Designing a minibinder against a Mycoplasma deglycase

The target was protein/nucleic acid deglycase 3 from Mycoplasma, possibly a single domain of it.

Target sequence: MKKIALYLNPGFEEIEAVTVCDVLKRAGILVDMVSTINQLEVKGSHNIVIRADKLWKDLNVNYYDGMVLPGGSGVTSLFDNQTLIDNILEFNKNNKLIASICAAPQVIGQTKLLDNKTITHYPNCNFNLSKANVVNQPYVVDSNFITGASAGSSMLFSLAIVEYLLGKEKKEEIYKSLVIFG

The binder began as a helical protein of 71 residues: NRDETERAEARFRQARQEFAAIESEFYDGDDGDYAELEKTPEFQEAFERLQRAMQELEAAREAEEEEEEQQ

Here is the predicted structure of the unmutated complex.
């Protein structure tokens, strides 16, 4: 059974976080929402409060098959955060999924792990990404990294995570159940 | 040069701290609306200072790497 840590930091993008959580759970993936502050209630960038499942101080990377970092205006608080850097490096050491969307790839980029990888991100959110190969797509999968462009890409980004963890057949099942037009 | 990179890092940290202070006023207020905050001159000026500090830090890191490669 696959399990994902989904970080919630102050100022997170609510569409991105909730869509990832909802879509992955539909596929039978366990999702823990993990607060990056010393309380479970986290306020997003559009003033929606979500109660996380645990505090990040209680996180054990060994229990997860990967991580997801949503974007939002609050990502700047995660630059130079050594606890998060160490967690990302530990996920990567075990070849676990590292997914980030919108402004969040900049946070992953501070580890240098996205150097020479093909990625996407939100327009102009390119800090720490100068050595990546950036493309303008809704999402990109390269190695154990999945990147998404924006809140509007959240559905496709989430389905790419489902495919990565559970394969194409499960992704197609969930895609059909979501009744996506277009 | 390493000293210039360290000074750029300090300026980046200061700009980030100043921007975070503006954002904390939003998060500490009960009626905060981030979209309205983004329109204020105070937010826009702090955000621009942060973006400049980020660009300057990247430039300093690149210059330090080029010096090391040419030695």

The site on the target took in P10 and G11, a stretch of strand and loop from I37 to N47, a helix and loop from S73 to D80, and a loop from N126 to K131. All structures and binding outcomes here were computed, and none was measured in an experiment. Each candidate was built on the baseline, the best design so far, and compared with it.

The first candidate, R16H+R61P+E65D, was predicted to destabilize the complex. The binder's R16 had formed a salt bridge with target D80 and a hydrogen bond to the F79 backbone, while its R61 grazed N128 and its E65 paired with K131. The candidate had no reliable pose. Proline may have disrupted helix 3, but no substitution could be blamed individually.

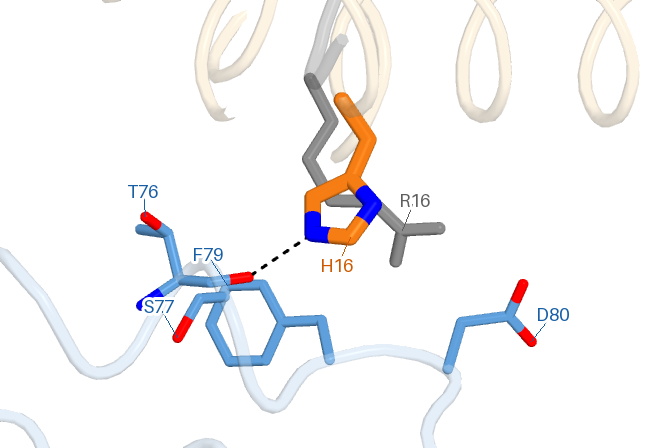
R16H near target T76, F79 and D80, with the old side chain gray, the new one orange and target residues blue. Only one of the repeated predictions is pictured each time, with dashes for its possible hydrogen bonds; the text counts only contacts that most of the models share.

R16E alone was expected to reduce affinity, and again the binder could not be placed with confidence. An acid replaced the positive partner of target D80, so charge repulsion was a plausible cause.

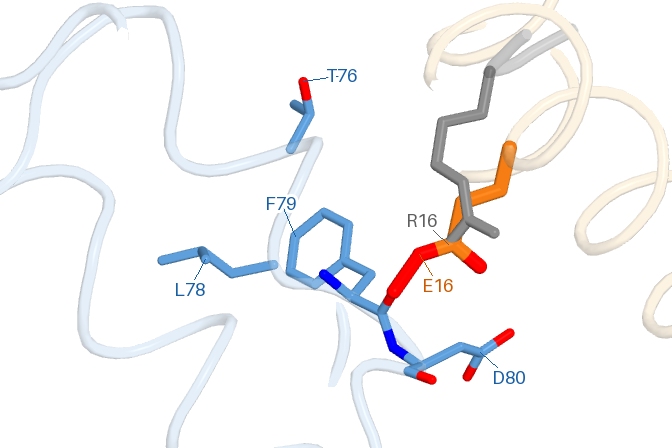
R16E beside target T76, F79 and D80.

A35V was predicted to stabilize the complex and became the baseline. The alanine in helix 2 had made no lasting contact, whereas valine just reached target H46. Binder F26 also settled against target K43. A little more buried nonpolar surface may have accounted for the gain.

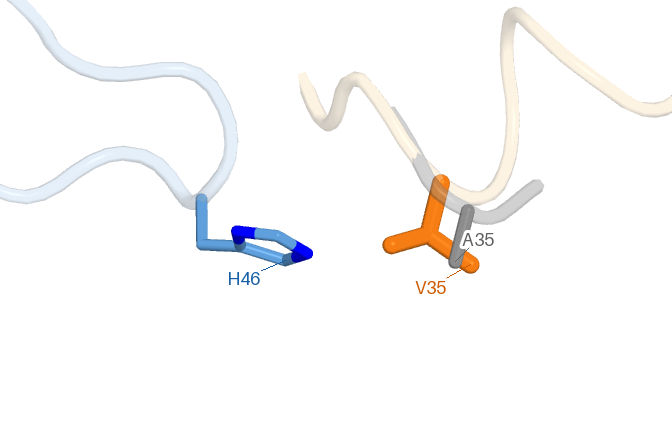
A35V next to target H46.

With R16V+M54I+L57I, expected affinity fell. V16 only brushed target T76 and F79, giving up arginine's polar bonds. In helix 3, both isoleucines still touched target F127, but I54 lacked methionine's contact with F79. Short, branched side chains may have covered this aromatic patch less well.

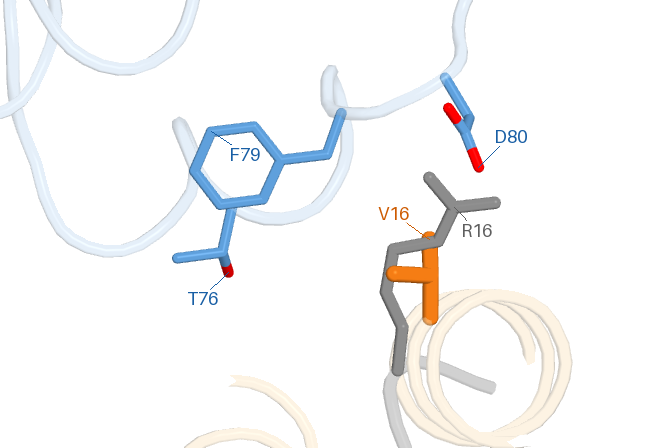
R16V with target T76, F79 and D80.

E23R+E62D+E65D was expected to enhance affinity, and all three were carried forward. In helix 1, R23 hydrogen-bonded to target S73, which glutamate had merely grazed. In helix 3, D62 turned a marginal contact with target S130 into a hydrogen bond, and D65 kept the salt bridge to K131. The new bonds may have helped, though packing also shifted elsewhere.

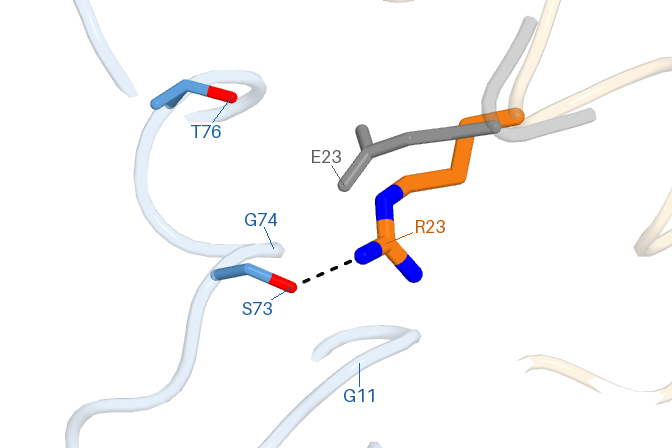
E23R among target G11, S73, G74 and T76.

R61K was predicted to destabilize the complex severely. In this baseline, R61 hydrogen-bonded to target N128, which lysine hardly reached. Since the charge was unchanged, arginine's length and broad hydrogen-bonding tip probably mattered.

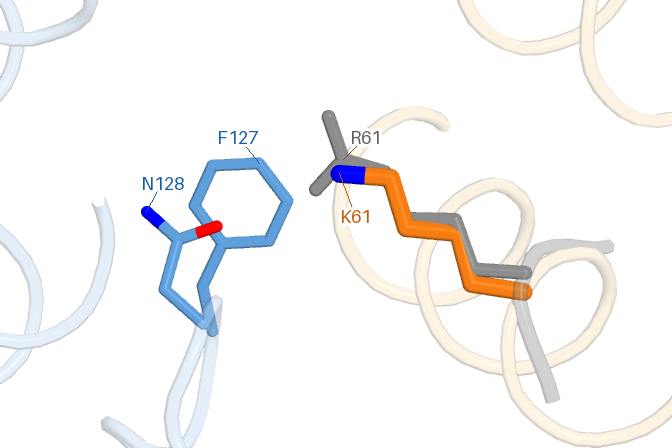
R61K near target F127 and N128.

For R16Q, the expected drop in affinity was also large. Glutamine bonded to the backbone of target T76 but surrendered arginine's contacts with F79 and D80. The distant bond from binder R61 to target N128 vanished too. Apparently the new bond was too little compensation.

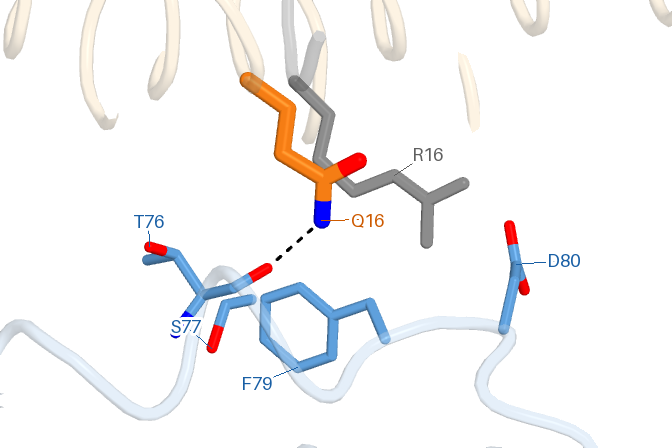
R16Q alongside target T76, S77, F79 and D80.

F12Y+L50A+L57A+D62E was predicted to destabilize the complex greatly, and no dependable pose emerged. Binder F12 had rested on target F79 and F127, L50 on T76 and L57 on F127, while D62 bonded to S130. Trimming both leucines and adding a hydroxyl may have spoiled the hydrophobic fit, though the effects could not be separated.

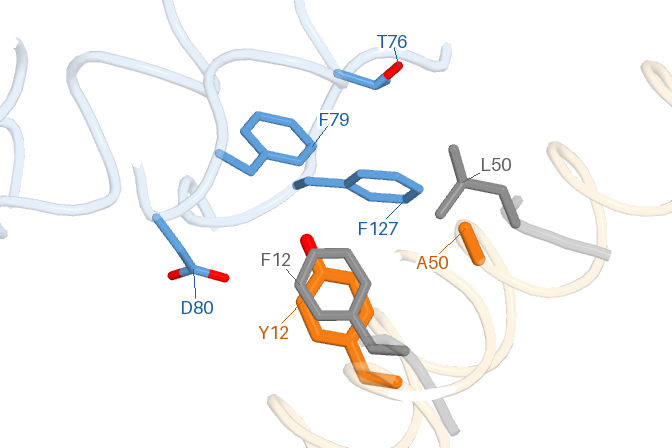
F12Y and L50A with target T76, F79, D80 and F127.

Y27L+V35D+E38K was expected to reduce affinity. L27 kept tyrosine's contact with target P10 but lost I37 and the bond to the E41 backbone. D35 traded packing on target H46 for a bond to N47, and K38 bonded to the S45 backbone instead of S73. The new polar contacts seemingly did not repay those losses.

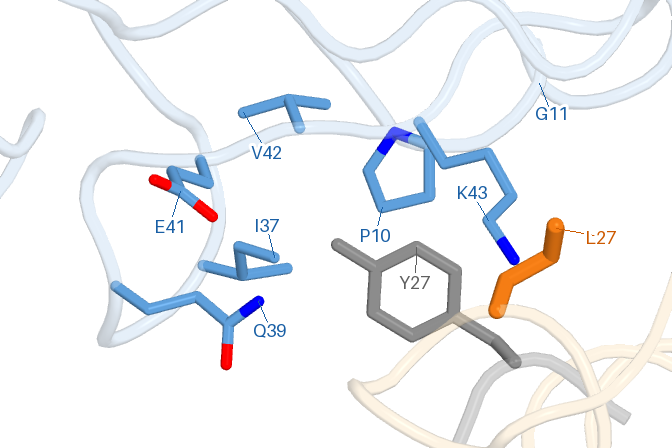
Y27L near target P10, I37, E41 and K43.

E58Q was predicted to stabilize the complex, making it the next baseline. Glutamine retained glutamate's packing on target F127 and its bond to the N128 backbone, and added packing and a hydrogen bond at S130. An amide can both donate and accept hydrogen bonds, which may have suited this loop. The gain came even though binder R23 and R61 lost their bonds to S73 and N128, so the R61 bond probably did not fully explain the R61K result.

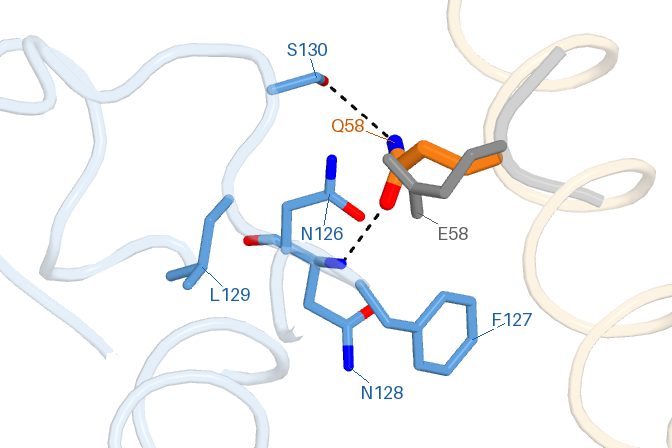
E58Q against target F127, N128 and S130.

A steep fall in affinity was expected for D33P+Y34T+E38I. Binder Y34 had lain across target G11 and K43 to S45, while D33 and E38 bonded to N47 and S73. Afterward, P33 scarcely met N47, and neither T34 nor I38 held a contact. Helix 2 appeared to have lost much of its grip, despite new bonds elsewhere.

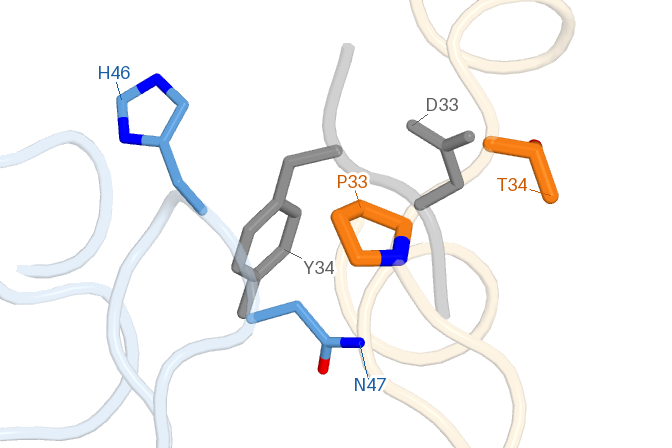
Y34T and D33P near target H46 and N47, with the old binder overlaid on the new pose.

R13K+R16Q+V35A+Q58S was predicted to be strongly destabilizing for the complex. K13 came within reach of target D80, but only just, and Q16 made backbone bonds to T76 and F79 without the salt bridge. A35 lost target H46, and S58 only skimmed F127. R16Q had already fared badly alone and probably contributed here.

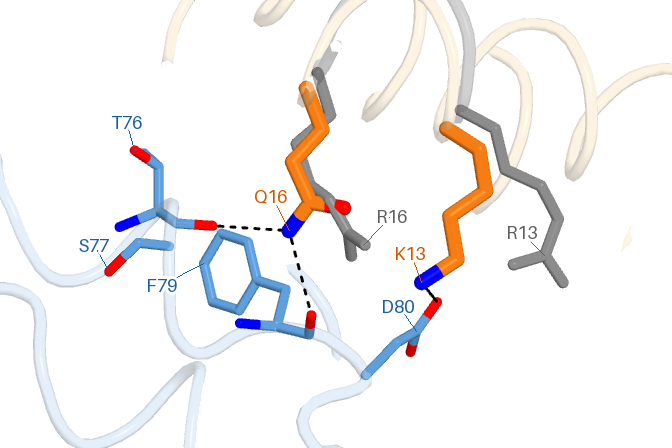
R16Q and R13K beside target T76, S77, F79 and D80.

Q58L was expected to reduce affinity sharply, and its pose was too uncertain to interpret. Leucine could not reproduce glutamine's hydrogen bonds to target N128 and S130, suggesting that this position needed a polar group.

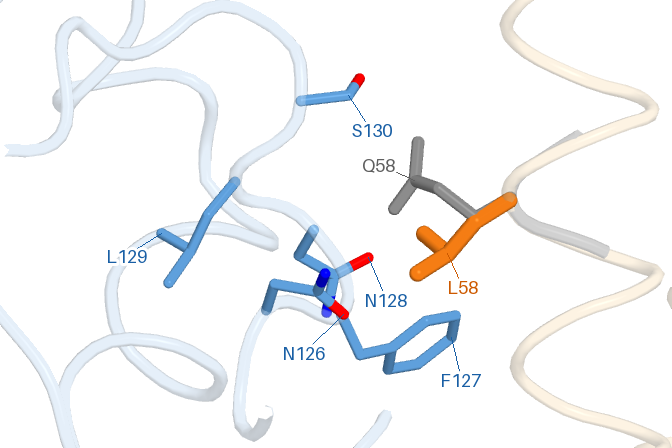
Q58L near target F127, N128 and S130, with the variant overlaid on the earlier design's pose.

R16N+A20N+Y34W+L57Y was predicted to stabilize the complex and became the baseline. N16 bonded to the backbone of target T76, giving up F79 and D80. Where alanine had made no stable contact, N20 bonded to both the side chain and backbone of T76 and packed on T76 and S77. W34 gained target P10 in place of S45, and Y57 stayed on F127. Binder R23 and R61 regained their bonds to S73 and N128. R16 was thus replaceable in this setting, perhaps because N20 compensated and binder R13 now paired with D80, but no substitution could take sole credit.

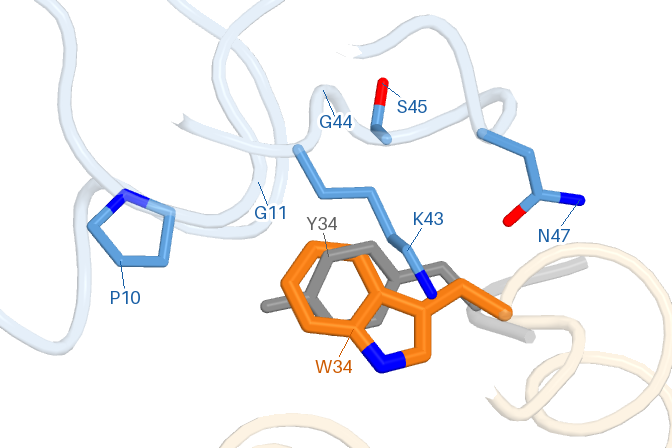
Y34W among target P10, G11, K43 and G44.

R13S+N16H+Y27E lowered the expected affinity. S13 lost the salt bridge to target D80, although H16 kept the T76 bond and added packing on F79. E27 held only target P10, shedding tyrosine's contacts with I37, Q39, E41 and K43. Binder N20 also let go of T76, so the decline may have reflected losses all along helix 1.

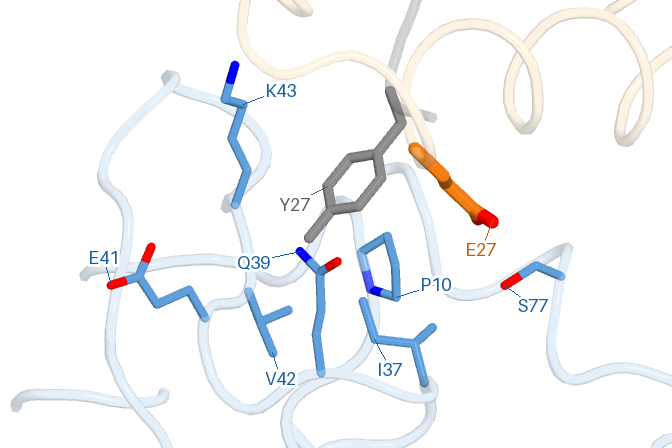
Y27E with target P10, I37, Q39, E41 and K43.

F19H+Y27F+V35A+Q58D left expected affinity about the same, so the baseline stayed. H19 packed on target T76 as phenylalanine had. D58 kept the N128 backbone bond and touched F127 instead of S130. F27, lacking tyrosine's hydroxyl, only grazed target K43, and A35 lost H46. Small gains at binder R23 and W34 hardly explained why these losses cost so little.

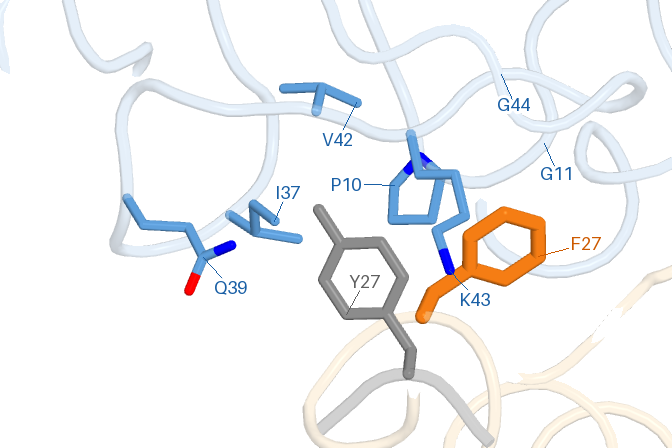
Y27F near target P10, I37, Q39 and K43.

The best design combined R16N+A20N+E23R+Y34W+A35V+L57Y+E58Q+E62D+E65D. It had a confidently modelled interface and was predicted to form a far more stable complex than the starting design.

Final sequence: NRDETERAEARFRQANQEFNAIRSEFYDGDDGDWVELEKTPEFQEAFERLQRAMQEYQAARDAEDEEEEQQ

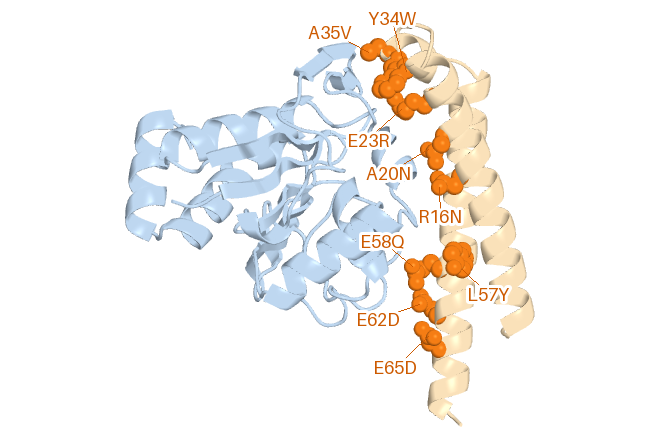
The final complex, with the target pale blue, the binder pale orange and side chains that differ from the start as orange spheres.

For this target, the predictions favored large nonpolar or aromatic side chains over F79, F127 and T76, supplied by binder F12, L50, M54 and Y57. Beside them, helix 1 did best with polar groups: N16 and N20 at target T76, R23 at S73, and a positive charge near D80, first from R16 and later from R13. Near target P10 and K43, the best design used aromatics at binder positions 27 and 34, with V35 on H46, although the value of the Y27 hydroxyl remained uncertain. Along the target's N128 to K131 loop, the preferred binder residues were Q58, R61 and aspartates at 62 and 65.

The single substitutions argued against glutamate or glutamine at binder position 16, leucine at 58 and lysine at 61. More tentatively, since these came in combinations, the predictions disfavored shrinking the hydrophobic patch, removing the rings at 27 or 34, and putting proline in helix 3.